# Tuning a nanobody against a DUF3310 protein

The target is a DUF3310 domain-containing protein from Caudoviricetes.

Target sequence: MTHDPVNHPDHYTSHPSGVECIEITRWLSFDVGNAVKYVWRAGLKEATEPAEDLGKARFYLLDMLGKLPSRNISPPPREAKHLLVRVITAESEQYGEDHPRVWFYRFIRDGMYPQALKELDEMLEDLGIGLEL

Starting nanobody, numbered sequentially along the chain: EVQLVESGGGLVQPGGSLRLSCTASGMLSNIYLMGWYRQAPGNQRELAATIYSGGITNYADSVKGRFTISRDKNTVYLQMNSLKPEDTAVYYCHLEDFPGRTSLNEYWGQGTQVTVSS

Folding the sequences together gives this model.
């Protein structure tokens, strides 16, 4: 096996969809992009601290949701949406249609960010993490 | 229908304290969060504090350390200490309920006035 250990370690660029995380997150706001990045990282085979990454994702979603009085945040643009569909398909095949990871990506695609946060909290509970300060 | 009833507002001197409460009634399925937004005259409504299911909290920087949000079932409280004239606003109770996985219902109280006179 050959990989680029300096720039693209095999496992970070090998999401089952064939999509690279940056291809999606470059179209997203800072907070949403970081939330996606950390949920993405937590799901990789090499993830060593998935609970820590999910906590970071949670921080960014909370930061975004706390700034907006109406919570009217635009959904991702078309460039990100079609890639998210591929990610959702691959995650669904791996985890099942009802898994919180799959629903998280669906809610991000559709701009339903409070619902995405709820799914993220479900992922944390599945790891045995209490939702405290 | 779902109703949010606020109480606890009023007039207080700088440095004083007030405790707001808001009780939700009606058909609520899965309350995800309750919280408080505030709006001063001429300003946009802004977050003061939110408490999520599971107990985690989120505060605006301007109130952190002075305000404490808490929840007991369908009632949310905001303990406001060390009040400043800048805290003068109408405080609105806010609630998000998820009756289904893809549904979101949002509710607002009518508001309670908090006035901190210098």
């Amino acid at each position: 096996m050959t990989h680029d250990p300096v720039n693209h370690p095999d496992h970070y660029t090998s999401h089952p969809s064939g999509v690279e995380c940056i291809e999606i997150t470059r179209w997203l706001s800072f907070d949403v992009g970081n939330a996606v990045k950390y949920v993405w990282r937590a799901g990789l085979k090499e993830a060593t601290e998935p609970a820590e990454d999910l906590g970071k994702a949670r921080f960014y979603l909370l930061d975004m949701l706390g700034k907006l009085p109406s919570r009217n945040i635009s959904p991702p643009p078309r460039e990100a949406k079609h890639l998210l569909v591929r990610v959702i398909t691959a995650e669904s095949e791996q985890y099942g249609e009802d898994h919180p990871r799959v629903w998280f990506y669906r809610f991000i695609r559709d701009g339903m960010y409070p619902q995405a946060l709820k799914e993220l909290d479900e992922m944390l509970e599945d790891l045995g993490i209490g939702l405290e300060l | 229908e779902v109703q949010l009833v606020e109480s606890g507002g009023g007039l207080v001197q700088p440095g004083g304290s007030l405790r707001l409460s808001c009780t939700a009634s009606g058909m609520l399925s899965n309350i995800y969060l309750m919280g408080w937004y505030r709006q001063a005259p001429g300003n946009q409504r802004e977050l003061a504090a939110t408490i999520y299911s599971g107990g985690i909290t989120n505060y605006a920087d301007s109130v952190k350390g002075r305000f404490t949000i808490s929840r007991d079932k369908n009632t949310v409280y905001l303990q406001m200490n060390s009040l400043k004239p800048e805290d003068t606003a109408v405080y609105y109770c806010h609630l998000e309920d998820f009756p289904g996985r893809t549904s979101l219902n949002e509710y607002w109280g009518q508001g309670t006035q908090v006035t901190v006179s210098s």

The structures and binding effects described here may be plausible, but all are computed rather than measured.

## I56Y/R101Y

The nanobody's Ile56, in CDR2, rests against target Arg58 and shares a backbone hydrogen bond with Leu131. Its Arg101, in CDR3, forms a salt bridge with target Glu119, leans on Trp103 and hydrogen-bonds to the Asp98 backbone. Does changing both to tyrosine improve binding?

Result: No, predicted binding is far worse.

The mutant cannot be placed reliably on the target. Losing the salt bridge is a plausible cause, though the ring at position 56 could also be responsible. The starting design remains the parent, the best design so far on which each mutant is built.

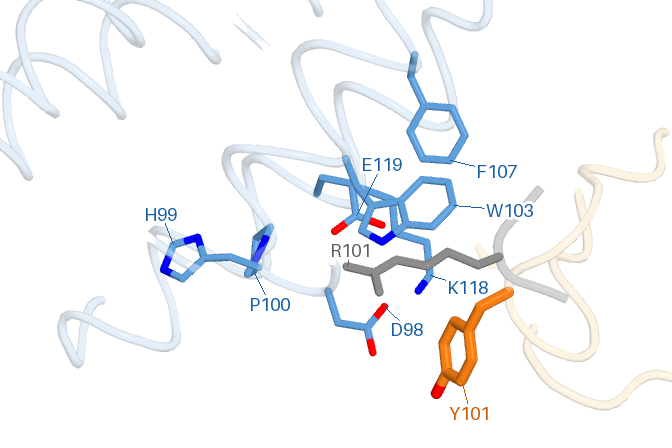
R101Y laid onto the parent's pose, with the old side chain in gray, the new one in orange, and target residues including Asp98, Trp103 and Glu119 in blue. Throughout, dashed lines are the polar contacts of just the one model drawn; the text follows the consensus of the predictions, so the two can differ.

## T57I/L104D

Thr57 in CDR2 has no consistent contact with the target, while Leu104 in CDR3 lies against target Gln115. What do isoleucine at 57 and aspartate at 104 mean for binding?

Result: Reduced binding is predicted, so the parent stays.

No dependable bound structure emerges. Aspartate may be costly to shield from water where leucine sat, but its effect cannot be separated from that of T57I.

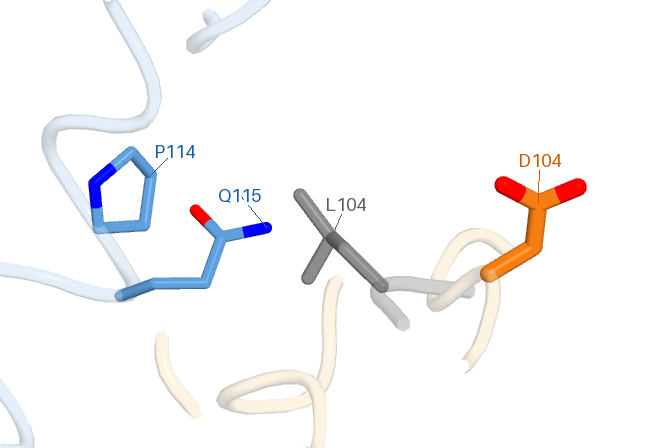
L104D beside target Pro114 and Gln115.

## L104V

This substitution shortens the CDR3 leucine that meets target Gln115 while keeping it hydrophobic. Does the nanobody bind better with L104V?

Result: No, about the same in the prediction.

Val104 still reaches Gln115, which suggests that a smaller nonpolar side chain is enough for this contact. The parent is unchanged.

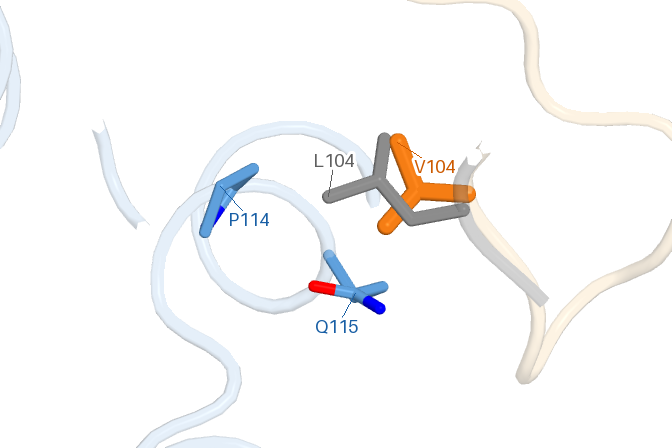
L104V with target Pro114 and Gln115.

## L33A

Leu33 sits in CDR1 and makes no lasting contact with the target. Does trimming it to alanine strengthen the nanobody's hold?

Result: Yes, it strengthens predicted binding, and L33A joins the parent.

Ala33 has no regular partner either, but the nanobody's Leu104 gains a contact with target Pro114. Removing bulk may let the neighboring loops settle differently, although the contacts offer no direct explanation.

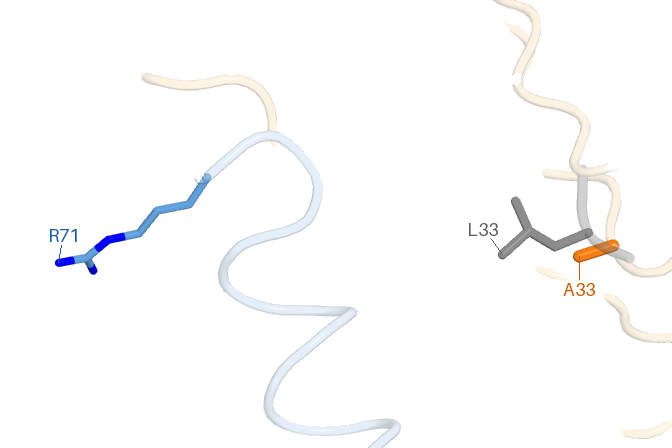
L33A shown with target Arg71.

## F98Y

Phe98 in CDR3 nestles against target Pro114, Gln115 and Lys118. Tyrosine adds a hydroxyl to the tip of its ring. Does F98Y improve binding?

Result: No, it makes predicted binding worse, and Phe98 stays.

Tyr98 keeps its contacts with Gln115 and Lys118 but loses Pro114. A hydroxyl needs both room and a hydrogen-bond partner, so it may push the ring away from the nonpolar proline.

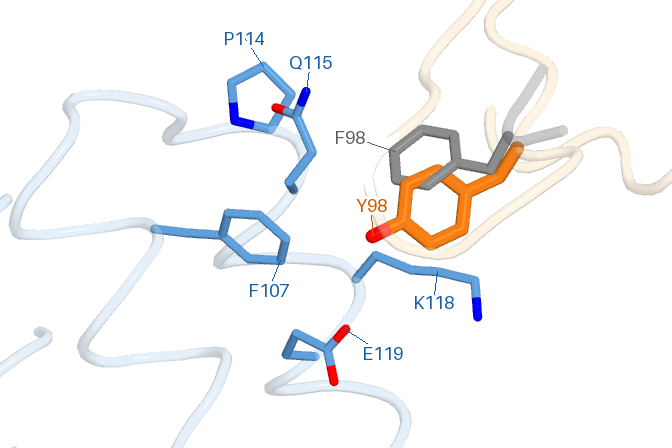
F98Y among target residues including Pro114, Gln115 and Lys118.

## E96W

Glu96 in CDR3 only grazes target Pro114. What happens to binding when this charged residue becomes a large, aromatic tryptophan?

Result: Enhanced binding is predicted, and E96W is carried forward with L33A.

Trp96 presses against both Leu65 and Pro114 of the target. These nonpolar side chains offer little to a carboxylate, and the broad indole ring probably helps by covering them and displacing water.

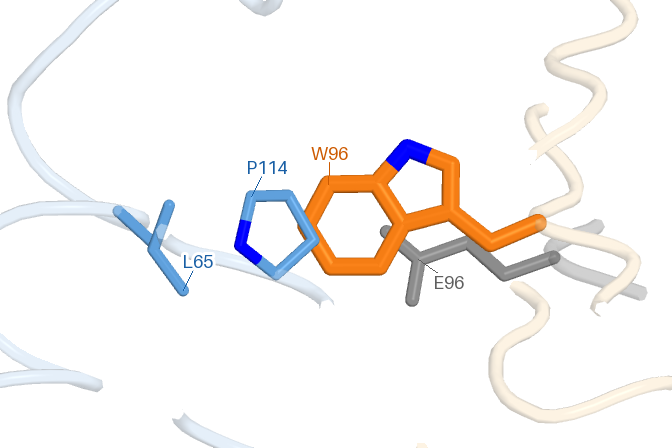
E96W with target Leu65 and Pro114.

## G54Y/W96L

Gly54 in CDR2 shares a backbone hydrogen bond with target Glu132, and the nanobody's Trp96 covers target Leu65 and Pro114. Is binding better with tyrosine at 54 and leucine at 96?

Result: No, it is predicted to be worse, and neither substitution is kept.

Tyr54 trades the backbone bond for a hydrogen bond to target Glu122 and a contact with Leu131. Leu96 loses Leu65 and scarcely reaches Pro114. Elsewhere, the nanobody's Arg45 and Leu104 pick up target Pro69 and Gln115, respectively, while its Thr102 loses a backbone hydrogen bond to Gln115. Uncovering the nonpolar patch may outweigh the gains, but either substitution could be at fault.

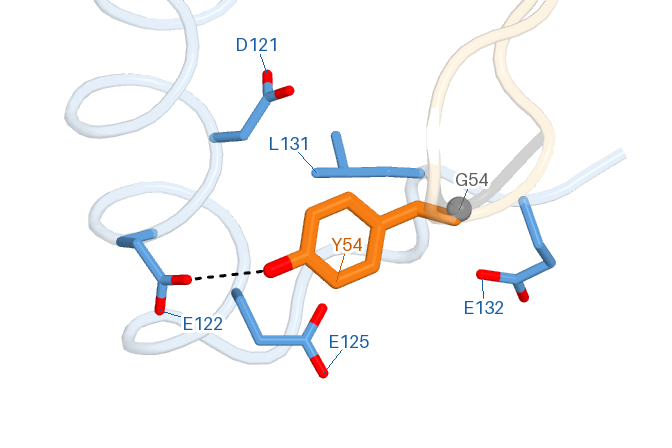
G54Y near target residues including Glu122, Leu131 and Glu132.

## R101Y/S103N

In CDR3, Arg101 engages target Asp98, Trp103 and Glu119, whereas Ser103 just brushes target Gln115. Does replacing them with tyrosine and asparagine strengthen the hold?

Result: No, predicted binding gets much weaker, and the parent stands.

The mutant finds no convincing position on the target. Both mutants containing R101Y behave this way, which points toward a need for arginine's positive charge beside Glu119, although neither tests the substitution alone.

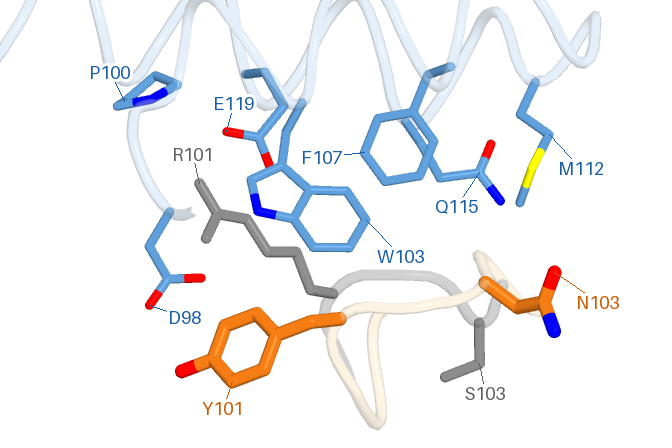
R101Y/S103N laid onto the parent's pose, with target residues including Asp98, Trp103, Gln115 and Glu119.

## Y32M

Tyr32 in CDR1 lies along target Leu117 and Lys118 and hydrogen-bonds to Asp121. Does a flexible, nonpolar methionine here improve binding?

Result: No, it makes computed binding worse, so Tyr32 is retained.

Met32 still touches Leu117 and Lys118 but has no hydroxyl to offer Asp121, a likely reason for the decline. The backbone hydrogen bond between the nanobody's Thr102 and target Gln115 also disappears.

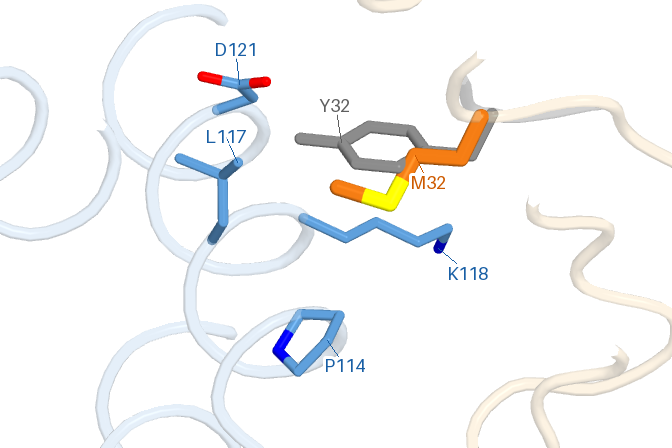
Y32M with target Pro114, Leu117, Lys118 and Asp121.

## T102L/L104P

Thr102 in CDR3 sits against target Trp103 and Phe107 and makes a backbone hydrogen bond to Gln115. Further along the loop, Leu104 touches target Pro114. How does binding respond to leucine at 102 and proline at 104?

Result: Greatly reduced binding is predicted, and the pair is dropped.

Leu102 keeps only Trp103, Pro104 meets Gln115 in place of Pro114, and the nanobody's Trp96 loses target Leu65. Leucine is bulkier than threonine and proline restricts the backbone, so either or both could distort CDR3.

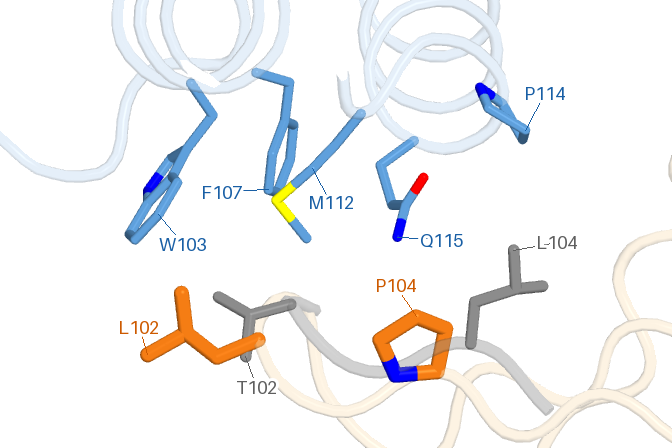
T102L/L104P with target residues including Trp103, Phe107, Pro114 and Gln115.

## G55V

Gly55 in CDR2 makes only glancing contact with target Leu131. Does the nanobody bind better with valine here?

Result: No, predicted binding is about the same, and the parent keeps glycine.

Val55 does settle against Leu131. That hydrophobic contact may be too exposed to matter, or it may be offset by the loss of glycine's backbone freedom.

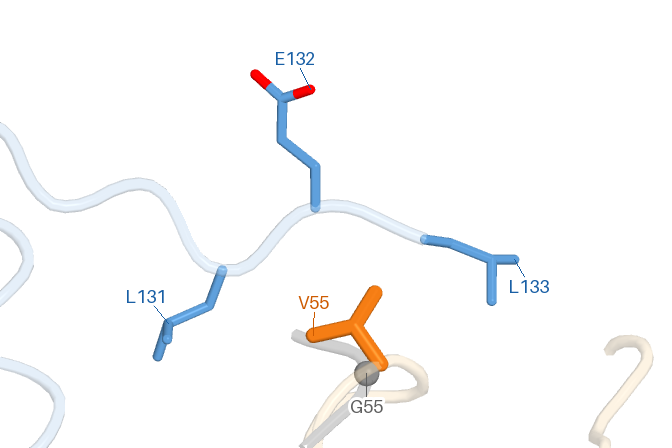
G55V beside target Leu131, Glu132 and Leu133.

## N30Y

Asn30 in CDR1 lightly touches target Lys118. Does the larger ring of tyrosine strengthen the nanobody's hold?

Result: No, modelled binding stays roughly where it was, and N30Y is not adopted.

Tyr30 makes fuller contact with Lys118. The nanobody's Tyr32 and Phe98 already lie against that lysine, so another ring may have little to add.

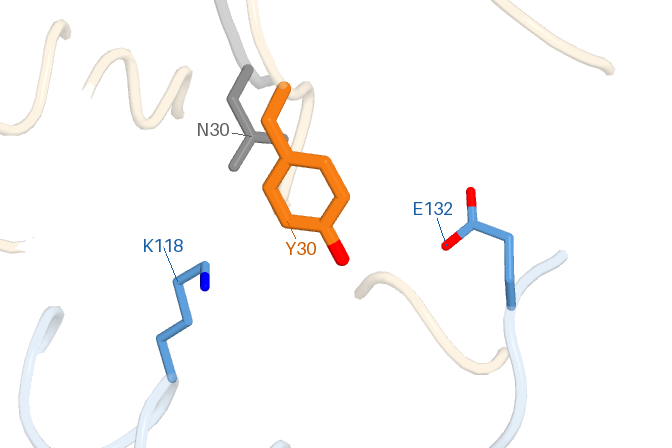
N30Y with target Lys118 and Glu132.

## I56S/L104V

In the current parent, Ile56 of CDR2 rests on target Arg58 and Leu131, and Leu104 of CDR3 on target Pro114. Does shrinking them to serine and valine improve binding?

Result: Yes, predicted binding improves, and both substitutions enter the parent.

Ser56 gives up isoleucine's contacts for a hydrogen bond to Arg58, while Val104 lies against target Gln115. A small hydroxyl group plausibly suits arginine's polar tip better than a hydrocarbon does. L104V alone is neutral, which hints that I56S supplies the gain, but that comparison comes from an earlier parent.

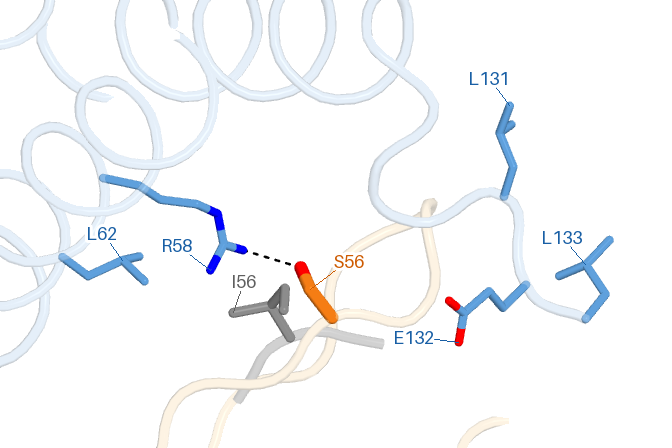
I56S with target residues including Arg58, Leu62 and Leu131.

## Y32F

The nanobody's Tyr32 now contacts target Leu117, Lys118 and Asp121, with a hydrogen bond to the aspartate. Phenylalanine keeps the ring and removes only the hydroxyl. What is the consequence for binding?

Result: Reduced binding is expected, so tyrosine stays.

Phe32 holds on to Leu117 and Lys118 but loses Asp121. Methionine shows the same pattern, making a good case that the hydrogen bond matters and that nonpolar contact alone cannot replace it.

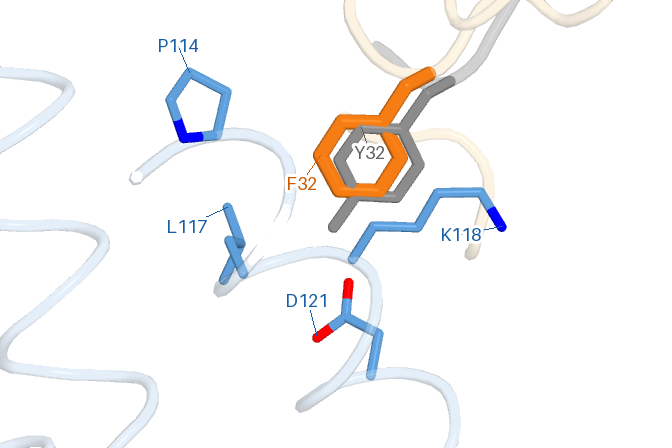
Y32F with target Pro114, Leu117, Lys118 and Asp121.

## G54S

In this parent, Gly54 of CDR2 has no stable partner on the target. Does the nanobody bind better with a small, polar serine here?

Result: No, about the same by prediction, and the parent is unchanged.

Ser54 comes to rest against target Leu131. Serine offers a leucine little nonpolar surface, which may be why the contact brings no clear benefit.

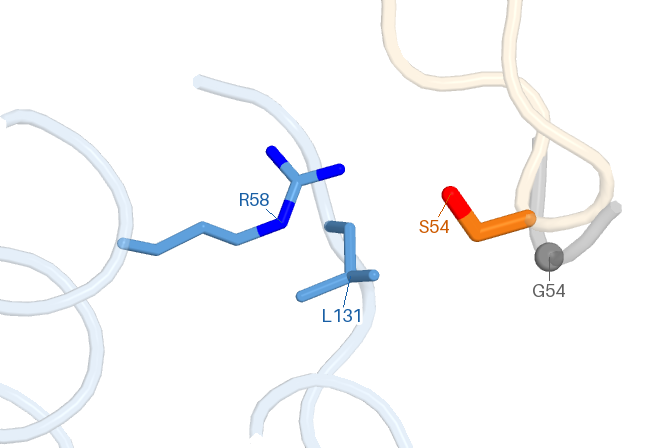
G54S with target Arg58 and Leu131.

## Y32F/G54S

This mutant removes the Tyr32 hydroxyl that bonds to target Asp121 and puts serine in place of the nanobody's unengaged Gly54. Does the combination strengthen the hold?

Result: No, predicted binding gets weaker, and neither substitution is kept.

Phe32 again loses Asp121, and Ser54 only skims target Arg58 and Asp121. The nanobody's Asn58 gains a hydrogen bond to the backbone of target Leu62, apparently too little to compensate. Given the two single mutants, Y32F is the likely cause.

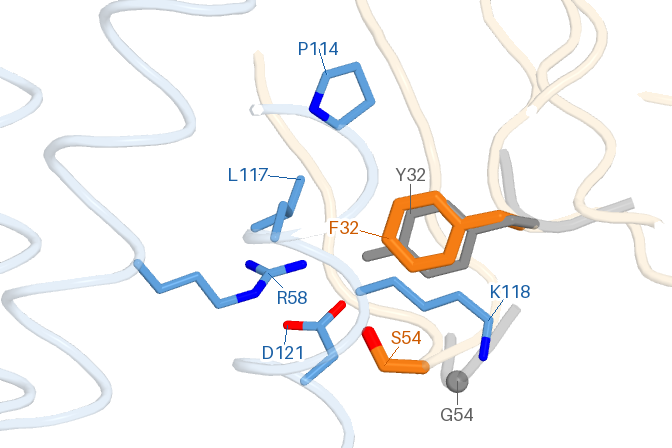
Y32F/G54S with target residues including Arg58, Leu117, Lys118 and Asp121.

## F98W

Phe98 in CDR3 still fits against target Pro114, Gln115 and Lys118. Does enlarging it to tryptophan improve binding?

Result: No, it makes predicted binding far worse, and Phe98 remains.

Trp98 touches the same residues, and the nanobody's Asn58 even gains a hydrogen bond to the backbone of target Leu62, so the contacts do not explain the drop. Since tyrosine also does worse here, the site may have little room for anything larger than phenylalanine.

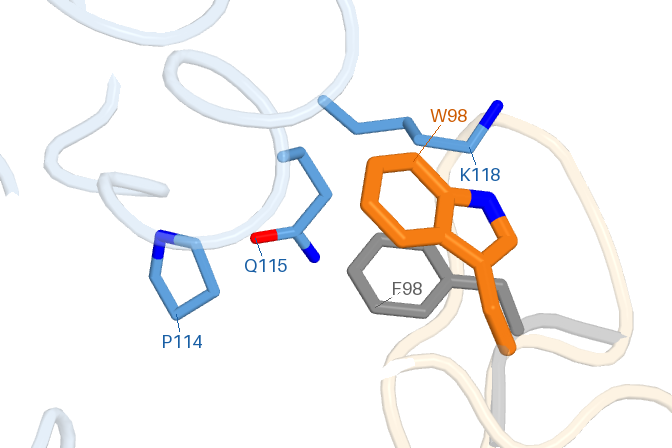
F98W with target Pro114, Gln115 and Lys118.

## V104Y

Val104 in CDR3 sits against target Gln115. What does a much larger tyrosine do to binding?

Result: Reduced binding is predicted, and valine is kept.

Tyr104 reaches target Pro114 as well as Gln115, so lost contact is not the explanation. The ring may strain the loop or partly bury its hydroxyl, costs that leucine and valine would avoid.

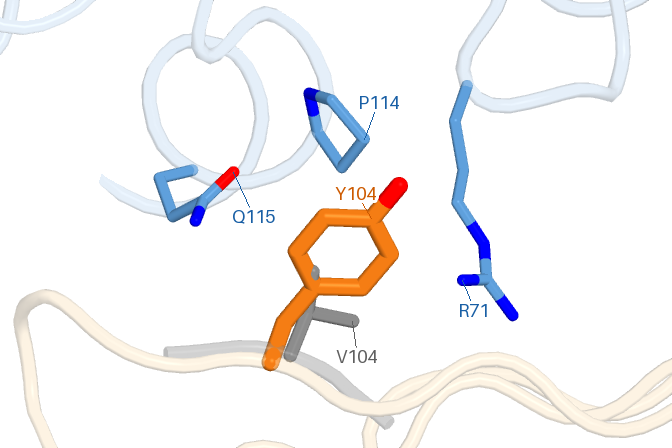
V104Y with target Arg71, Pro114 and Gln115.

## L33A/I56S/E96W/L104V

The best design overall carries these four substitutions. It is predicted to bind far better than the starting nanobody, with moderate confidence in the modelled interface.

Final sequence: EVQLVESGGGLVQPGGSLRLSCTASGMLSNIYAMGWYRQAPGNQRELAATIYSGGSTNYADSVKGRFTISRDKNTVYLQMNSLKPEDTAVYYCHLWDFPGRTSVNEYWGQGTQVTVSS

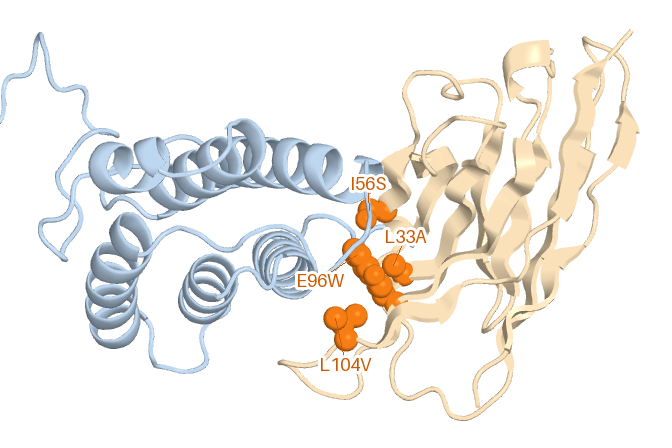
The whole final complex, with the target in pale blue, the nanobody in pale orange and the L33A/I56S/E96W/L104V side chains as orange spheres.

## What this target wants from a binder

The predictions favor a binder centered on the target's helical stretch from Pro114 to Asp121. On the nanobody, that means tryptophan at 96 to cover target Leu65 and Pro114, phenylalanine at 98 against target Pro114, Gln115 and Lys118, and tyrosine at 32 to hydrogen-bond with target Asp121.

They also favor keeping the nanobody's Arg101 paired with target Glu119 and its Thr102 against target Trp103 and Phe107, though the evidence for both comes from double mutants. A modest aliphatic side chain suits position 104, alanine is preferred to leucine at 33, and a small hydrogen-bonding residue at 56 appears to suit target Arg58. Untested nanobody residues complete the modelled interface: Tyr52 and Asn58 meet target Leu62, framework Leu47 meets target Gly66, and framework Tyr37 and Trp108 meet target Pro69.

The predictions argue against removing the hydroxyl at 32, enlarging the ring at 98 or placing tyrosine at 104. Less certainly, they disfavor tyrosine at 101, leucine at 96 or 102, and aspartate or proline at 104. Extra contacts from N30Y, G54S or G55V leave predicted binding about the same, so matching the chemistry of each site appears to matter more than touching more of the target.